# Substitutions in a helical minibinder against a DUF559 protein from Rothia aerolata

The target was a DUF559 domain-containing protein from the bacterium Rothia aerolata. Its binding site lay mainly on a helix near the N-terminus and a neighbouring patch of tyrosine and leucine side chains from much later in the chain.

Target sequence: MSPHSESVGESITRYRLHEFGFPAPEEQVSIRTPYGLFRPDFIWRDLRVILEFDGRGKYQDYGDTQQALIRERDREKALANQGWIIVRVNWESVYLYPERLARDLKRAFVRARKL

Starting binder, 76 residues: NRKEAEEKLKRKEKFAVKFIRYQLSEIAKNLKKYEKARREGDEEAAEEIAREIIKAVRDILQVASDYLKAKAKLLQ

Co-folded model of the target and the binder:
Amino acid sequence: MSPHSESVGESITRYRLHEFGFPAPEEQVSIRTPYGLFRPDFIWRDLRVILEFDGRGKYQDYGDTQQALIRERDREKALANQGWIIVRVNWESVYLYPERLARDLKRAFVRARKL
Amino acid sequence: NRKEAEEKLKRKEKFAVKFIRYQLSEIAKNLKKYEKARREGDEEAAEEIAREIIKAVRDILQVASDYLKAKAKLLQ
Repeated sequence: MSPHSESVGESITRYRLHEFGFPAPEEQVSIRTPYGLFRPDFIWRDLRVILEFDGRGKYQDYGDTQQALIRERDREKALANQGWIIVRVNWESVYLYPERLARDLKRAFVRARKL
Repeated sequence: NRKEAEEKLKRKEKFAVKFIRYQLSEIAKNLKKYEKARREGDEEAAEEIAREIIKAVRDILQVASDYLKAKAKLLQ
């Protein structure tokens, strides 16, 4: 069962970052993309790492989610071309299996530091 | 299955306790800052700190509610 609001998911993600001792990210920071301003949930600007909490389930309505998925894919491609590394987490990871988040984010930091 | 649900409930419990402890510690710190801001007449700072405290309480309640709902469902 998912919490009511994505802001709670962001709060849980923030707690998990603290629990595992990751550097504190910035929040409320917009970055420019070819598709306009984008404000990630969590950003480490110096490393060019973004962490996004995605509270959506696996199953989605075909019409609306199809357009949203296309826009999201285009944005991620643009961010990758700008050198950003994007990590996504879901409810299951942040609530139940935070080791998955820790592993994925550690790998992203290692990759970012080699750049 | 039921055994898998019981394991997930145990994980939710452990998380909820740690998360609530963390949030309560943050609330306690912010209550001190709030009192200081009020004593100094810094209304803008006091209002921002109050919003942070209220958000932390909301987050605690949502996590606690999720745990209780999961527990109730397992016990039916």

All structures and outcomes described here were computed rather than measured, and real binding may differ.

Two binder helices faced the site. From the first, Phe15 and Phe19 met the target surface around Ile12 and Tyr15, Lys18 formed a salt bridge with target Glu19, and Lys8 and Arg11 reached target Leu96. The second helix touched target Val8, Ser11 and Tyr95. Each step made one substitution in the current lead, the best design up to that point, and was judged against it.

## Step 1: V17I

With V17I, the binder was predicted to bind about as tightly as before. Neither valine nor the slightly larger isoleucine made a lasting target contact from this first-helix position, so the added carbon apparently had nothing to engage. The starting design remained the current lead.

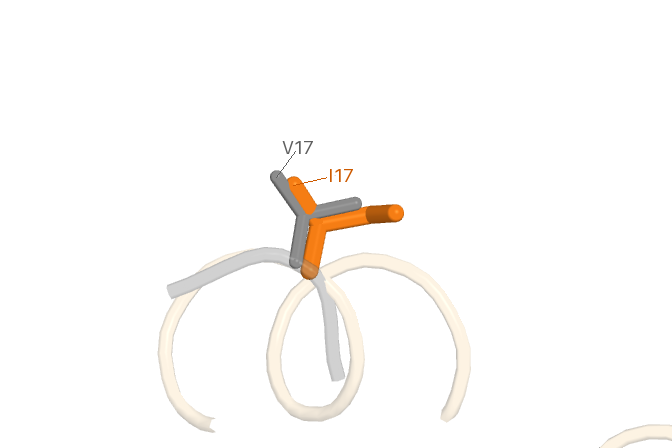
V17I is shown with the old side chain in gray and the new in orange, with no target residue (blue in the close-ups) near enough to be drawn. Each close-up shows one of several predicted models, with close polar atoms joined by dashes; a bond that most other predictions lack is treated as absent in the text.

## Step 2: F19S

The prediction classed F19S as strongly affinity-reducing. Binder Phe19 had rested against target Ser11, Ile12 and Tyr15, and with serine the binder could no longer be placed reliably on the target. A small polar side chain cannot cover the surface that a phenyl ring does, which suggested that this hydrophobic packing anchored the complex. Phe19 was retained.

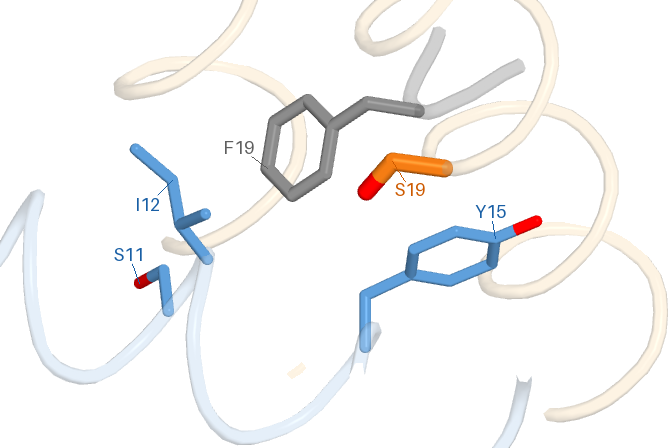
F19S is shown with target Ser11, Ile12 and Tyr15.

## Step 3: F15Y

F15Y, one helical turn away, heavily disfavored binding in the model. Binder Phe15 had contacted target Ile12, Tyr15, Arg16 and Tyr95. The tyrosine kept the last two but exchanged the first two for target Leu96 and Pro98. Elsewhere, binder Lys8 gained a salt bridge to target Glu92, and binder Asp59 and Val63 met target Val8 and Tyr95, respectively.

Those additions did not compensate. A ring lengthened by a hydroxyl may have been unable to sit beside target Ile12 and Tyr15, shifting the interface into a poorer arrangement. The substitution was dropped.

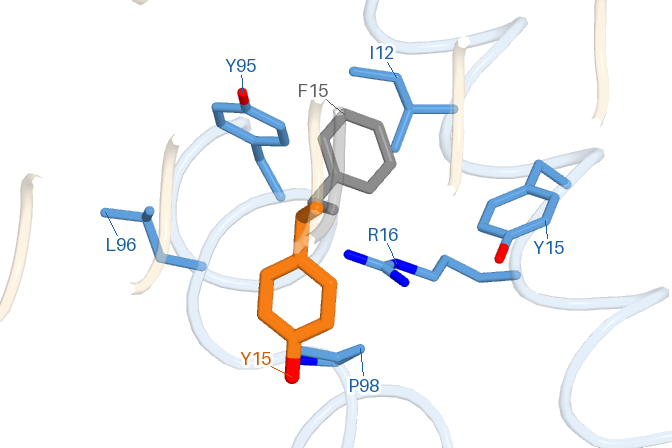
F15Y is shown among target Ile12, Tyr15, Arg16, Tyr95, Leu96 and Pro98.

## Step 4: Q62A

The predicted grip of the Q62A variant tightened. Glutamine and alanine both lay against target Val8 from the binder's second helix, and the only other contact change was that binder Phe19 no longer touched target Ser11. Alanine favors helices and suits a nonpolar neighbour, but the contacts themselves did not explain the gain. Q62A was carried forward in the new current lead.

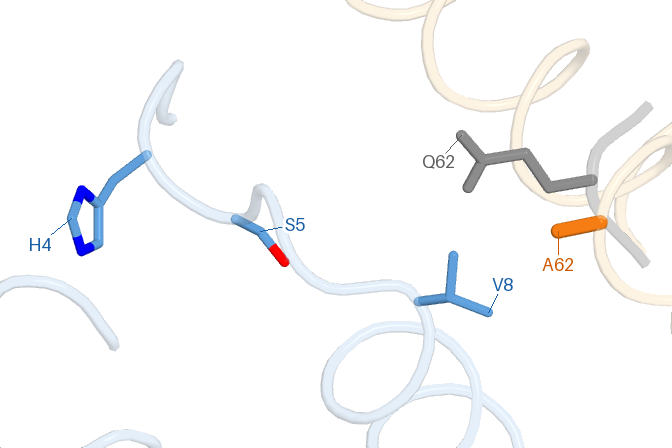
Q62A is shown near target His4, Ser5 and Val8.

## Step 5: R11K

Computed binding held steady with R11K. In the current lead, binder Arg11 lay against target Leu96 and Tyr97, donated a hydrogen bond to the Leu96 backbone and formed a salt bridge with target Glu99. Lysine preserved the charge and the packing but made neither polar interaction, implying that those bonds added little net strength. Arg11 stayed.

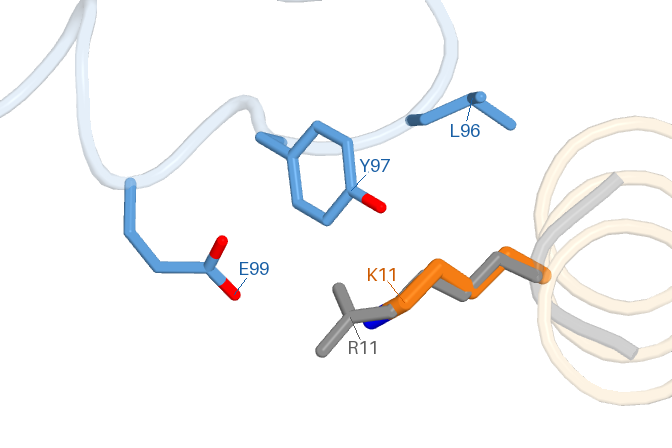
R11K is shown beside target Leu96, Tyr97 and Glu99.

## Step 6: D66L

With D66L, the modelled binder held the target about as tightly as the current lead. Binder Asp66 had both touched and hydrogen-bonded to target Tyr95. Leucine gave up the bond and settled against target Trp91 and Tyr95, while binder Lys12 gained contact with target Tyr95 and binder Val63 with target Ile12. The extra nonpolar contact may simply have balanced the lost bond. Asp66 was kept.

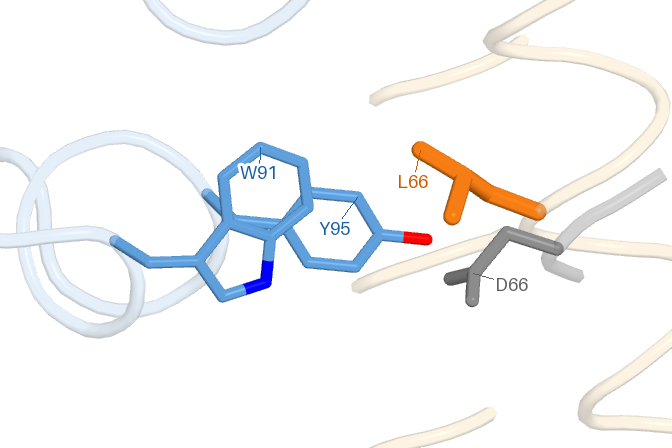
D66L is shown with target Trp91 and Tyr95.

## Step 7: K55E

K55E was classed as affinity-neutral in the prediction. Binder Lys55 had formed a hydrogen bond with target Ser11, whereas glutamate found no stable partner. Tolerance of both the lost bond and the reversed charge suggested that this second-helix position contributed little. The current lead was unchanged.

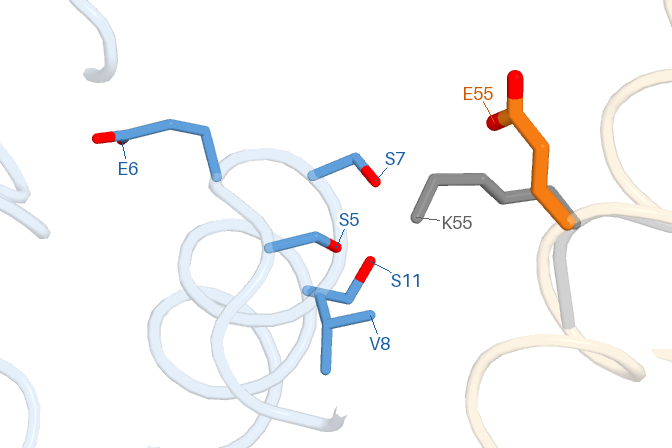
K55E is shown near target Ser5, Glu6, Ser7, Val8 and Ser11.

## Step 8: R11I

R11I had a neutral influence on predicted binding. Isoleucine retained contact with target Leu96 but lost the arginine's backbone hydrogen bond, its contact with target Tyr97 and its salt bridge to target Glu99. All three residues tried here touched Leu96, so a hydrocarbon surface against that leucine may have been sufficient. Arg11 again stayed.

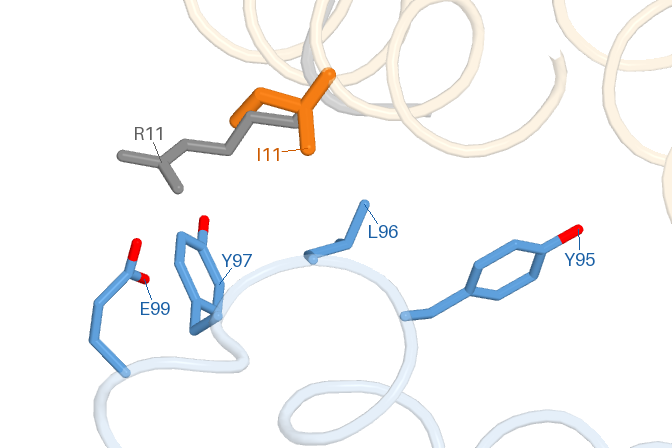
R11I is shown beside target Tyr95, Leu96, Tyr97 and Glu99.

## Step 9: F15L

The modelled grip on the target tightened with F15L. Leucine preserved the phenylalanine's contacts with target Ile12, Tyr15 and Tyr95 and released target Arg16. Around it, binder Lys12 gained contact with target Tyr95, binder Lys18 with target Tyr15, and binder Phe19 once more with target Ser11. Lys18 also ceased to sit near the like charge of target Arg16.

The smaller hydrophobic side chain probably let the first helix settle more comfortably, with less repulsion, a reading consistent with the poor showing of the longer tyrosine. F15L joined Q62A in the current lead.

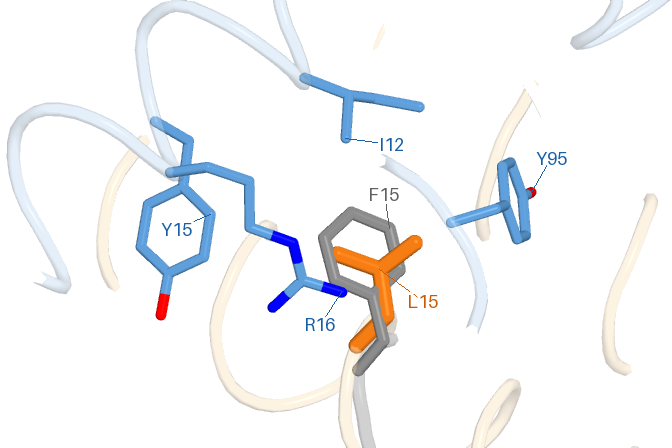
F15L is shown among target Ile12, Tyr15, Arg16 and Tyr95.

## Step 10: Y22F

Predicted binding stayed level with the current lead after Y22F. Both rings lay against target Tyr15 and His18, so the hydroxyl of binder Tyr22 appeared dispensable. Whether the ring itself was needed went untested, and the tyrosine was retained.

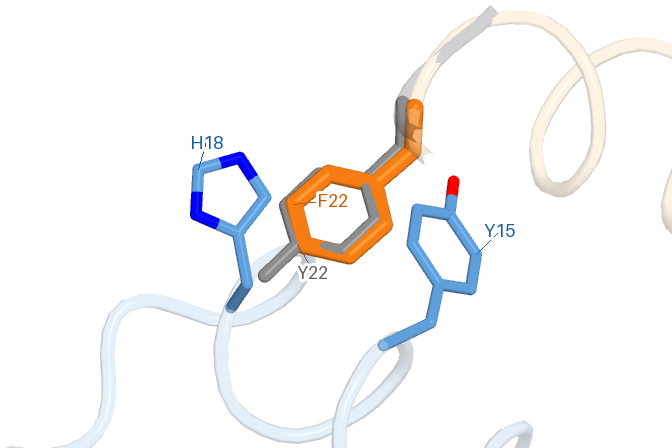
Y22F is shown with target Tyr15 and His18.

## Step 11: E6L

With E6L, the binder was expected to bind just as tightly. Position 6, early in the binder's first helix, made no persistent target contact as either glutamate or leucine. The added hydrophobic surface had no partner across the interface, and the substitution was not kept.

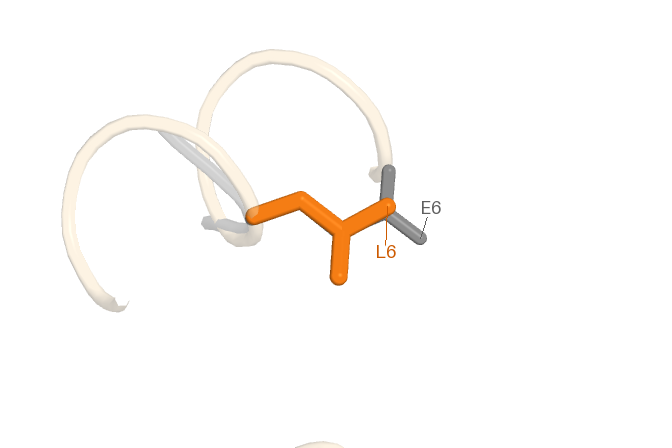
E6L is shown with no target residue close enough to be drawn.

## Step 12: V63A

The model classed V63A as affinity-reducing. In the current lead, binder Val63 rested on target Ile12, a contact that alanine could not maintain. Binder Lys12 also lost its contact with target Tyr95, and hydrogen bonds disappeared between binder Lys55 and target Ser7 and between binder Asp66 and target Tyr95. Binder Leu15 picked up target Arg16.

Removing two methyl groups thus disturbed contacts on both helices, suggesting that valine helped seat the binder around target Ile12. Val63 was retained.

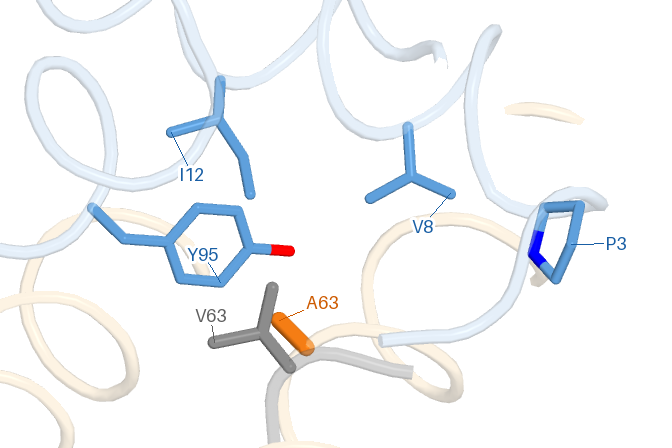
V63A is shown with target Pro3, Val8, Ile12 and Tyr95.

## Step 13: E7R

E7R neither favored nor disfavored binding in the prediction. Binder Glu7 had no regular partner on the target, and arginine found none despite its longer reach and opposite charge. The current lead kept Glu7.

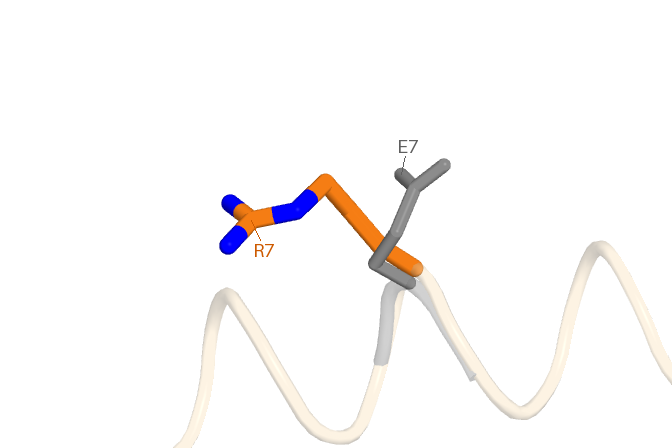
E7R is shown without target residues, none being near enough to draw.

## Step 14: R58Q

The computed grip of the R58Q variant neither tightened nor loosened. Binder Arg58 had leaned on target Met1, while glutamine only grazed target His4. Chain ends are often mobile, which may be why contact with the target's first residue was worth little. Arg58 stayed.

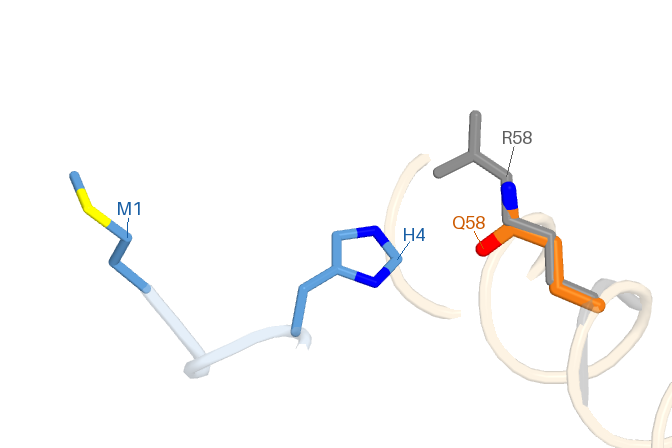
R58Q is shown near target Met1 and His4.

## Step 15: A62D

Modelled binding held steady with A62D. Aspartate touched target Val8 just as alanine had, and its charge and weaker preference for helices carried no evident cost. This argued against nonpolar character or helix stabilization as the whole explanation for the earlier gain from Q62A. Ala62 was kept.

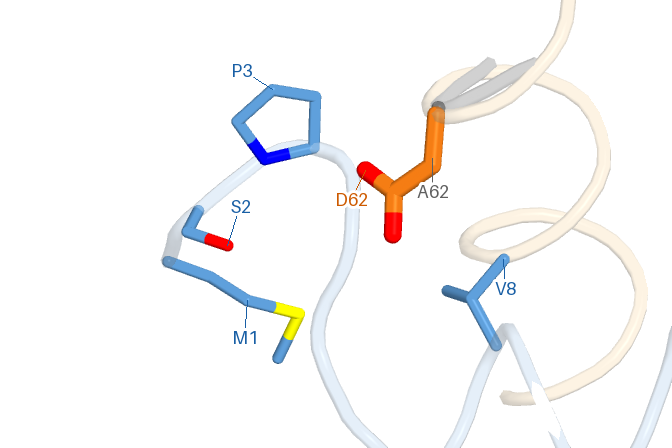
A62D is shown with target Met1, Ser2, Pro3 and Val8.

## Step 16: L15T

With L15T, the binder was predicted to bind about as tightly as the current lead. Threonine lost the leucine's packing against target Ile12 and Tyr15, but stayed against target Tyr95 and formed hydrogen bonds to that residue's backbone and to target Arg16. Binder Val63 lost its packing with target Ile12, as did binder Asp66 with target Tyr95.

The new polar bonds plausibly offset the lost packing. Across the four residues tried at binder position 15, compactness tracked the outcomes better than hydrophobicity did. Leu15 remained.

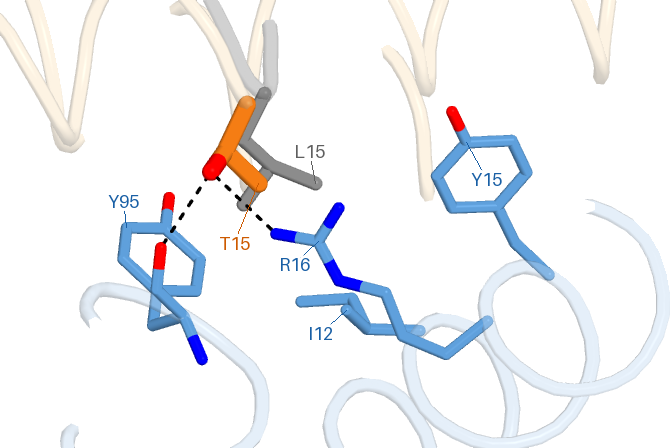
L15T is shown among target Ile12, Tyr15, Arg16 and Tyr95.

## Step 17: A62W

A62W came out as affinity-neutral in the model. Tryptophan kept the contact with target Val8 and extended to target Trp91 and Tyr95, yet the larger footprint brought no advantage. Because small, acidic and bulky residues all fared alike here, size could not account for the poorer result with glutamine, which remained unexplained. Ala62 was retained.

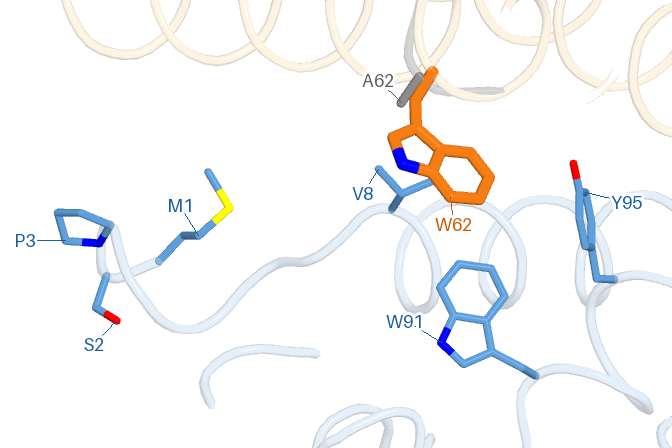
A62W is shown with target Met1, Ser2, Pro3, Val8, Trp91 and Tyr95.

## The final design: F15L+Q62A

The best design overall was F15L+Q62A. It was predicted to bind better than the starting design, and its interface was modelled with confidence.

Final sequence: NRKEAEEKLKRKEKLAVKFIRYQLSEIAKNLKKYEKARREGDEEAAEEIAREIIKAVRDILAVASDYLKAKAKLLQ

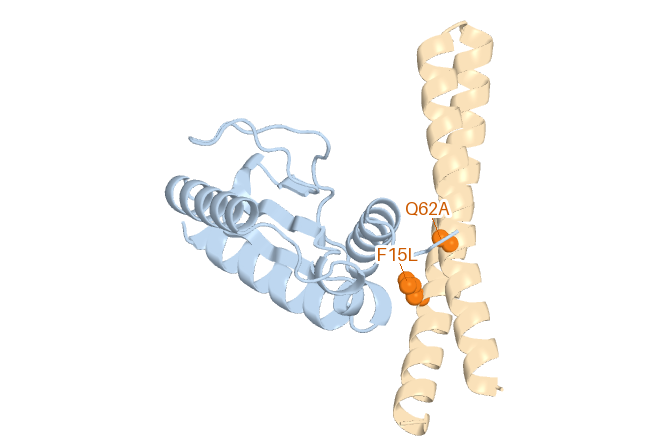
The final complex is shown with the target in pale blue, the binder in pale orange and the side chains changed by F15L+Q62A as orange spheres.

## What this target wants from a binder

The predictions favored a hydrophobic core around target Ile12 and Tyr15, supplied by binder positions 15, 19 and 63. Phenylalanine at 19 and valine at 63 were worth preserving, although each was compared with only one smaller residue. Position 15, which also reached target Tyr95, did best with a compact side chain: leucine for packing, or threonine with compensating hydrogen bonds. At position 62, facing target Val8, alanine improved on glutamine, and aspartate and tryptophan matched alanine.

The surrounding contacts were more forgiving. Binder positions 11, 22, 55, 58 and 66 each accepted substitutions with little change in predicted binding, though these were never combined. Reaching target Trp91 with a larger hydrophobic residue brought no gain, nor did altering binder positions 6, 7 and 17, which lay out of contact. The salt bridge from binder Lys18 to target Glu19 was present in both the starting and final designs, but its worth was not tested.

The models argued chiefly against a small polar residue at binder position 19 and tyrosine at 15, and less severely against trimming position 63 to alanine. They favored a close fit around target Ile12 over additional contacts at the edge of the site.